Biochemist: The site mixes greasy leucines and methionines with polar side chains and loop backbone. How can a nanobody cover the one without stranding the other's hydrogen-bonding groups? The target is sodium/calcium exchanger regulatory protein 1-like, from Branchiostoma.

Target sequence: MAGNNIAGKWKLHHNEGFEEFLEEMGAPYLARKAVGKSHPTQEIVINGDHVTIKFISMLMTREINFTIGQEFETEWSGQKNKAMARWEDGKLVMTETGARGKSTTSRYVDEDGMLQMVITSPKGLVCKRVFKKK

Starting nanobody: QVQLQESGGGLVQAGGSLRLSCAASRSISSNLLRNWYRQPPGMQRELVATILSRGVTAYADSVKGRFTISRDRARNTVYLQMNSLKPEDTGVYYCNALTLLSPNSGPRHYWGQGTQVTVSS

In silico complex, binder last:
Amino acid sequence: MAGNNIAGKWKLHHNEGFEEFLEEMGAPYLARKAVGKSHPTQEIVINGDHVTIKFISMLMTREINFTIGQEFETEWSGQKNKAMARWEDGKLVMTETGARGKSTTSRYVDEDGMLQMVITSPKGLVCKRVFKKK
Amino acid sequence: QVQLQESGGGLVQAGGSLRLSCAASRSISSNLLRNWYRQPPGMQRELVATILSRGVTAYADSVKGRFTISRDRARNTVYLQMNSLKPEDTGVYYCNALTLLSPNSGPRHYWGQGTQVTVSS
Repeated sequence: MAGNNIAGKWKLHHNEGFEEFLEEMGAPYLARKAVGKSHPTQEIVINGDHVTIKFISMLMTREINFTIGQEFETEWSGQKNKAMARWEDGKLVMTETGARGKSTTSRYVDEDGMLQMVITSPKGLVCKRVFKKK
Repeated sequence: QVQLQESGGGLVQAGGSLRLSCAASRSISSNLLRNWYRQPPGMQRELVATILSRGVTAYADSVKGRFTISRDRARNTVYLQMNSLKPEDTGVYYCNALTLLSPNSGPRHYWGQGTQVTVSS
């Protein structure tokens, strides 16, 4: 099952478009420089329709728990977003809506066994974060 | 709401040292970045130093090796140790806290009122 292969512990291998993404989010130059050298870990647990994603980085540790197809709420330093995730063409696609609009994050494992995390911002900027199995 | 208050500014001779403090009115979330900016006379405000939530720091080239940003979580306070001061370091120094955690939510800045640093030759 294509969806089940995203489960596990993953470590960042490289980014594409991440500095530009951080700039759009308002990160100052010095912070972008510091964060760009980090190699965060992502841990994904899937139990039926229930998913837990834990992201551990220099900036933060964040954990979300959700059920596929059911709307849930996320919180970012007191700011609340609405989110939902579905399986689409073998990818886990999460849509999140906040004050700046809608963003989409898709997660899938490619033919080389690398976890692709593709983020599209509300303005349409695409950032790809690529993880290697630990 | 978080209020930030700078202190420690003043007049110092070139080569001297000052330590700036930035106290927060309440405990600040670990997800906030803490920054120091300065505004030299007649110039735009510029970022001088940043400290990330896990303690990683970065500095503008003009102050690297001379300035150190640090944090005391128990006192909700961020510091800027400024050594080997030069007249070019003269300006109003502002502390700043910034949230950067969601592409769907705009950044939120918190600013202090500023503290004057004057370095005489």

Structural biologist: Every structure and outcome here is computed, not measured. Numbering runs sequentially along each chain, with no antibody scheme, and mutations are always the nanobody's.

Biochemist: What do S53G, N104V, S105D and P107V do?

Structural biologist: The modelled interaction gets much stronger, and this becomes the parent. In CDR3, Val104 gives up asparagine's side-chain hydrogen bonds but keeps the backbone pairing with target Ala99 and Arg100, nestling against the stretch from Glu96 to Ser103. Asp105 adds a hydrogen bond to the backbone of target Ala99. Val107, which has the amide hydrogen proline lacks, bonds to that of target Met25. These gains may outweigh the hydrogen bonds lost with Ser53 in CDR2.

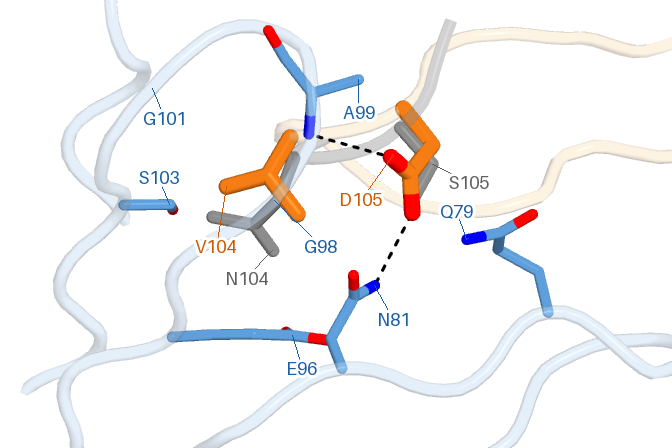
N104V and S105D near target Gln79, Asn81, Glu96 and Ala99, with old side chains gray, new ones orange and target residues blue. Dashes in these pictures mark polar contacts in a single prediction; the text follows the consensus of the predictions, so the two can differ.

Biochemist: And T50I, L52R, L100Q and L101D?

Structural biologist: They are expected to hurt badly, and no reliable complex emerges. The parent's Leu52, Leu100 and Leu101 cover hydrophobic target residues, including Val35, Leu59 and Trp76. Polar or charged replacements plausibly suit that surface poorly.

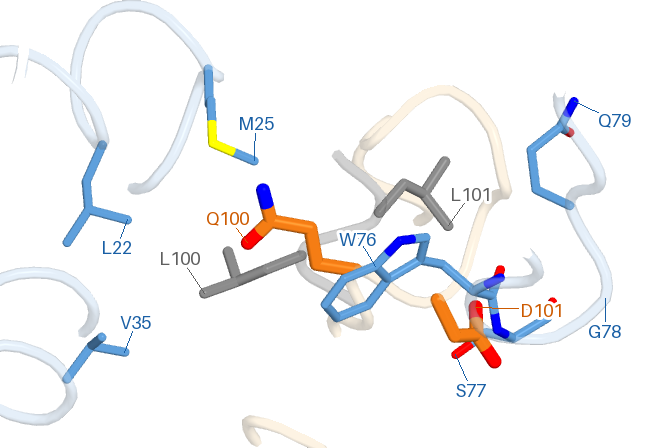
L101D and L100Q, laid onto the parent's pose, near target Met25, Val35 and Trp76.

Biochemist: What about G53Y, V56W, L98Y and V104H?

Structural biologist: The modelled interaction is far weaker, with no dependable pose. All of these introduce rings, so crowding is a reasonable guess, especially where Val104 fits closely against the target's Glu96 to Ser103 stretch.

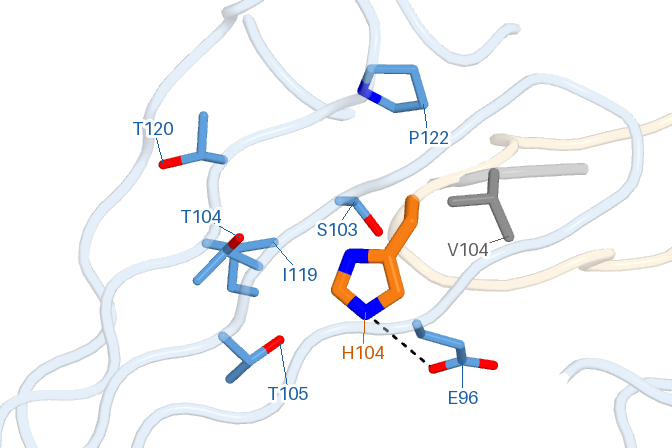
V104H near target Glu96, Ser103 and Ile119.

Biochemist: Suppose we combine L32V, L33V, R54L and V104H?

Structural biologist: Expect that to hurt greatly too; the nanobody's placement is uncertain. Histidine at 104 is again a suspect, but shortening Leu33 in CDR1 could also loosen its hold on target Ala31 and Val35.

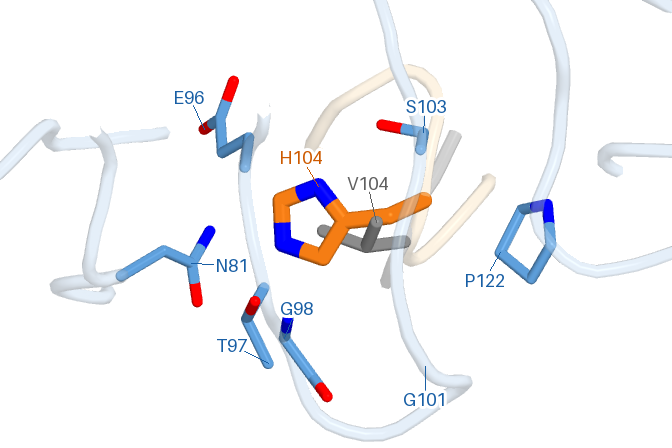
V104H near target Asn81, Glu96 and Gly98.

Biochemist: How do S30R, L32P, L101Y and S102K fare?

Structural biologist: The modelled interaction weakens sharply, leaving no trustworthy geometry. The parent's Leu101 and Ser102 lie against target Trp76, where a long, charged lysine may be hard to accommodate. Pro32 could also distort CDR1.

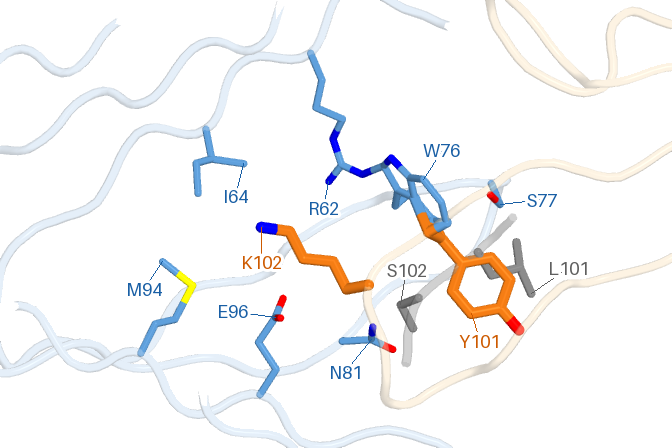
S102K and L101Y near target Arg62, Trp76 and Glu96.

Biochemist: And S30T, G53S, L101N and S102I?

Structural biologist: These are expected to hurt a great deal, despite some new contacts. Asn101 hydrogen-bonds to target Trp76, and Ile102 reaches target Phe18, Phe21 and Leu22. Meanwhile the nanobody's Leu33 and Leu52 lose target Val35, and its Val56 loses Ala34. Reaching into one patch may pull it off another.

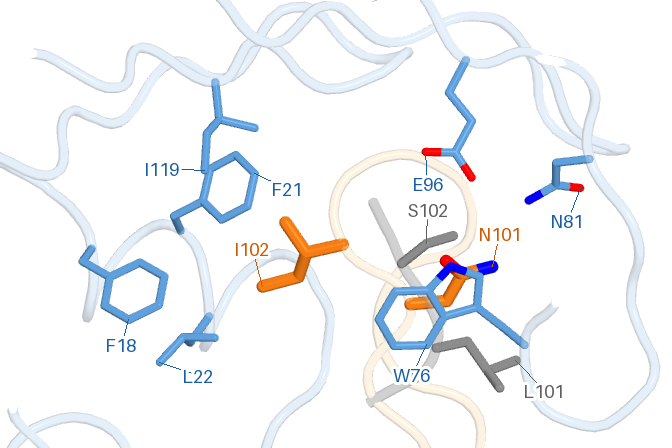
S102I and L101N near target Phe18, Phe21, Leu22 and Trp76.

Biochemist: What happens with S30Y, L33F, T57E and P103M?

Structural biologist: The modelled interaction gets much weaker. Phe33 and Glu57 keep their predecessors' contacts. Met103 retains target Phe21 and trades Ser103 for Met25, but neighboring Val104 loses its backbone bond to target Ala99. Proline's rigidity may help hold that turn in place.

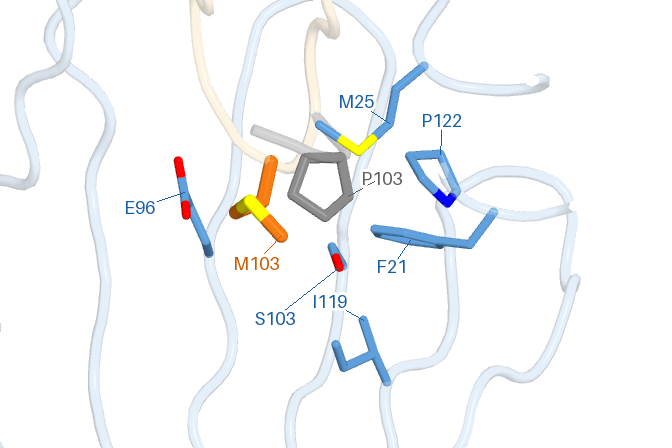
P103M near target Phe21, Met25 and Ser103.

Biochemist: Where do N31S, L52A, T99L and S102G take us?

Structural biologist: To a stronger modelled interaction, and a new parent. Ser31 pairs with the backbone of target Leu59 and hydrogen-bonds to Ser77. Leu99 rests against that serine, which threonine only grazed, and Leu100's backbone bonds to it too. Ala52 and Gly102 give up contact, but their smallness may let the loops settle closer. No single mutation can be credited.

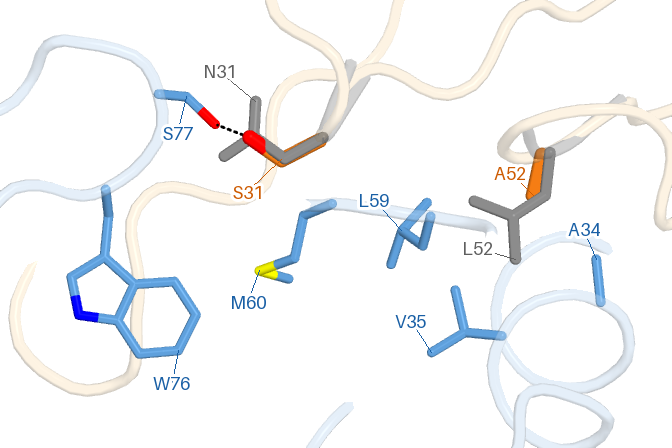
N31S and L52A near target Ala34, Leu59, Met60 and Ser77.

Biochemist: What of L33T, G53R, G55W and D105K?

Structural biologist: They are expected to hurt. Thr33 loses target Val35, and Lys105 exchanges aspartate's hydrogen bonds with target Asn81 and Ala99 for one to the Lys80 backbone. A positive charge may sit poorly near target Arg100. Arg53 gains a hydrogen bond to target Ala34, while Trp55 finds no lasting partner.

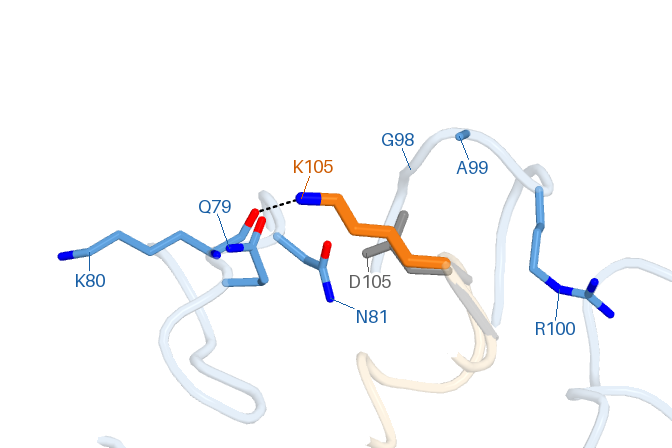
D105K near target Lys80, Asn81, Ala99 and Arg100.

Biochemist: And L32Y, L33I, V56I and A58V?

Structural biologist: This set is expected to help, and it is carried forward. Val58 extends alanine's contact with target Leu30 to Lys33 and Ala34. Ile56 adds target Met58, and Ile33 swaps target Val35 for Leu59. Tyr32, like the leucine, makes no steady contact. Fuller aliphatic coverage of the helix and adjoining loop probably offsets the loss of some hydrogen bonds.

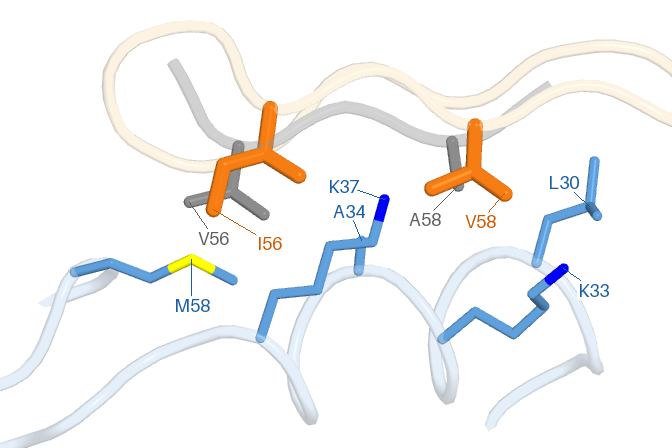
V56I and A58V near target Leu30, Lys33, Ala34, Lys37 and Met58.

Biochemist: How about S30T, I33L, L98I and G106E?

Structural biologist: The modelled interaction becomes far weaker. Thr30 and Ile98 preserve the old contacts, and Glu106 meets target Arg100. But Leu33 shifts from target Ala31 and Leu59 to Val35, while the nanobody's Leu100 loses Met25, Leu59 and its bond to Ser77. That looks costly, though the responsible mutation is unclear.

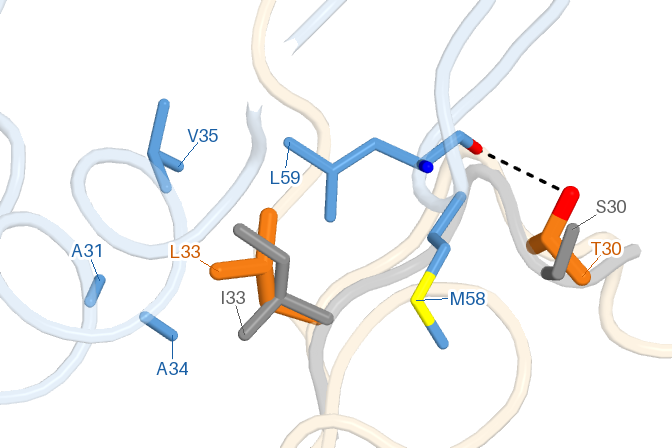
I33L and S30T near target Ala31, Val35 and Leu59.

Biochemist: What follows from G53S, L98M, G102S and D105S?

Structural biologist: A weaker modelled interaction. Ser53 bonds to the backbone of target Met58, and Met98 spreads beyond target Pro28 to Ala27 and Ala31. However, Ser105 lacks aspartate's bond to target Ala99, and with serine back at 102, Leu99 and Leu100 let go of target Ser77. Those losses may matter more.

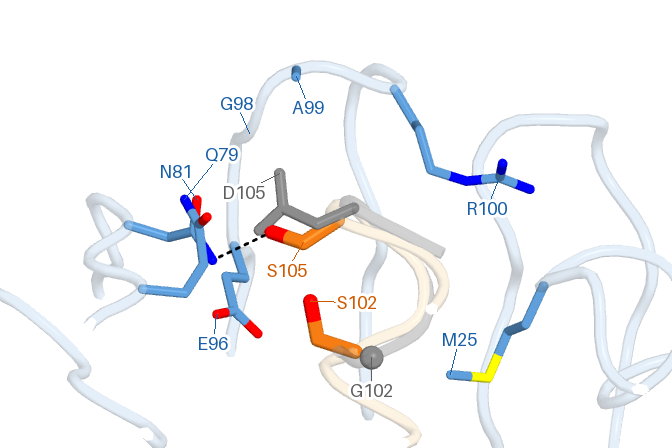
D105S and G102S near target Gln79, Asn81 and Ala99.

Biochemist: And S30N, Y59K, G102Y and V107A?

Structural biologist: They should hurt considerably, by these predictions. Asn30 drops serine's hydrogen bond to target Leu59, and Ala107 trades snug contact with target Met25 for a backbone bond. Tyr102 reaches target Trp76 and Ile119, but its bulk may displace the nanobody's Leu100, which leaves Met25 and Leu59.

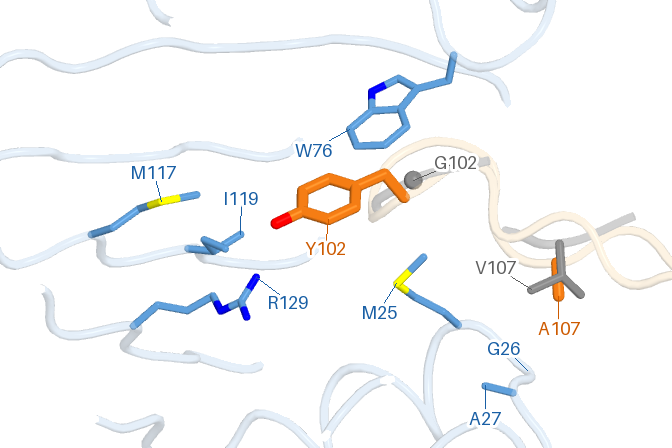
G102Y and V107A near target Met25, Gly26, Trp76 and Ile119.

Biochemist: What do you make of L99D, G102P, P103L and D105N?

Structural biologist: The modelled interaction weakens greatly. Asp99 hydrogen-bonds to target Trp76 and Ser77, but Leu103 loses proline's contact with Trp76. Asn105 keeps target Asn81 while losing Gln79 and Ala99, and CDR1 slips off target Leu59. Moving the proline could reshape CDR3 and shift the whole nanobody.

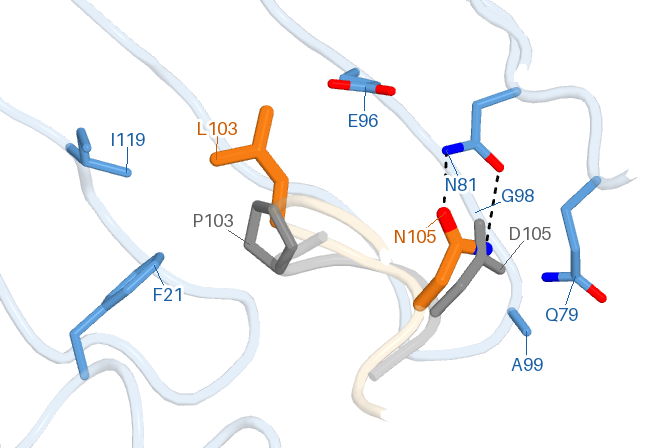
P103L and D105N near target Phe21, Gln79, Asn81 and Ala99.

Biochemist: And Y59I, G102L, V104Y and G106Y?

Structural biologist: These are expected to hurt severely, and no credible pose is found. Large side chains replace the glycines and valine at the tip of CDR3, which probably no longer fits among target Met25, Trp76 and Arg100.

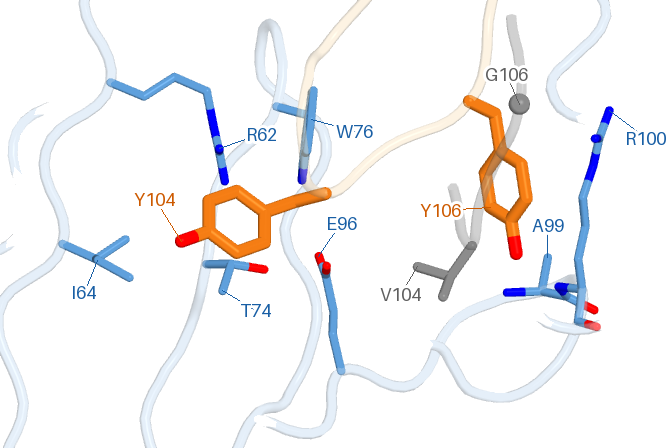
V104Y and G106Y, laid onto the parent's pose, near target Trp76, Glu96, Ala99 and Arg100.

Biochemist: Which design comes out best?

Structural biologist: The parent from round ten, which also carries the mutations of rounds one and eight. Its modelled interaction is much stronger than the starting design's, and its interface is confidently predicted.

Final nanobody: QVQLQESGGGLVQAGGSLRLSCAASRSISSSYIRNWYRQPPGMQRELVATIAGRGITVYADSVKGRFTISRDRARNTVYLQMNSLKPEDTGVYYCNALLLLGPVDGVRHYWGQGTQVTVSS

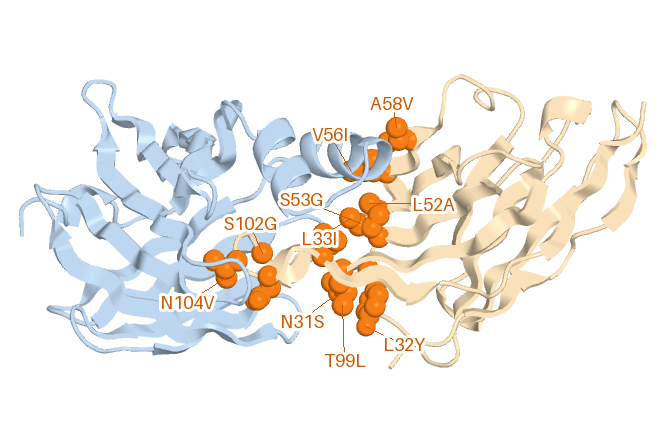
The whole final complex, with the target pale blue, the nanobody pale orange and side chains that differ from the start as orange spheres.

Biochemist: So what does this target want?

Structural biologist: The predictions favor a compact CDR3 tip: Gly102, Pro103 against target Phe21 and Trp76, Val104 pairing with the backbone of target Ala99 and Arg100, and Asp105 hydrogen-bonding to target Asn81 and Ala99. Leucines at 98 to 101, with Val107, cover target Met25, Pro28, Ser77 and Gln79.

Elsewhere they favor medium aliphatic side chains, Ile33, Leu47, Ile56 and Val58, along the target's Pro28 to Lys37 surface and its Met58 and Leu59. Residues 52 and 53 stay small, and serines at 30 and 31 bond to the target's Leu59 backbone.

They disfavor rings at 104, bulk at 102, replacing Pro103, charges on the hydrophobic patches, and new contacts gained at the expense of existing ones. Since mutations always come in groups, each of these preferences is an inference.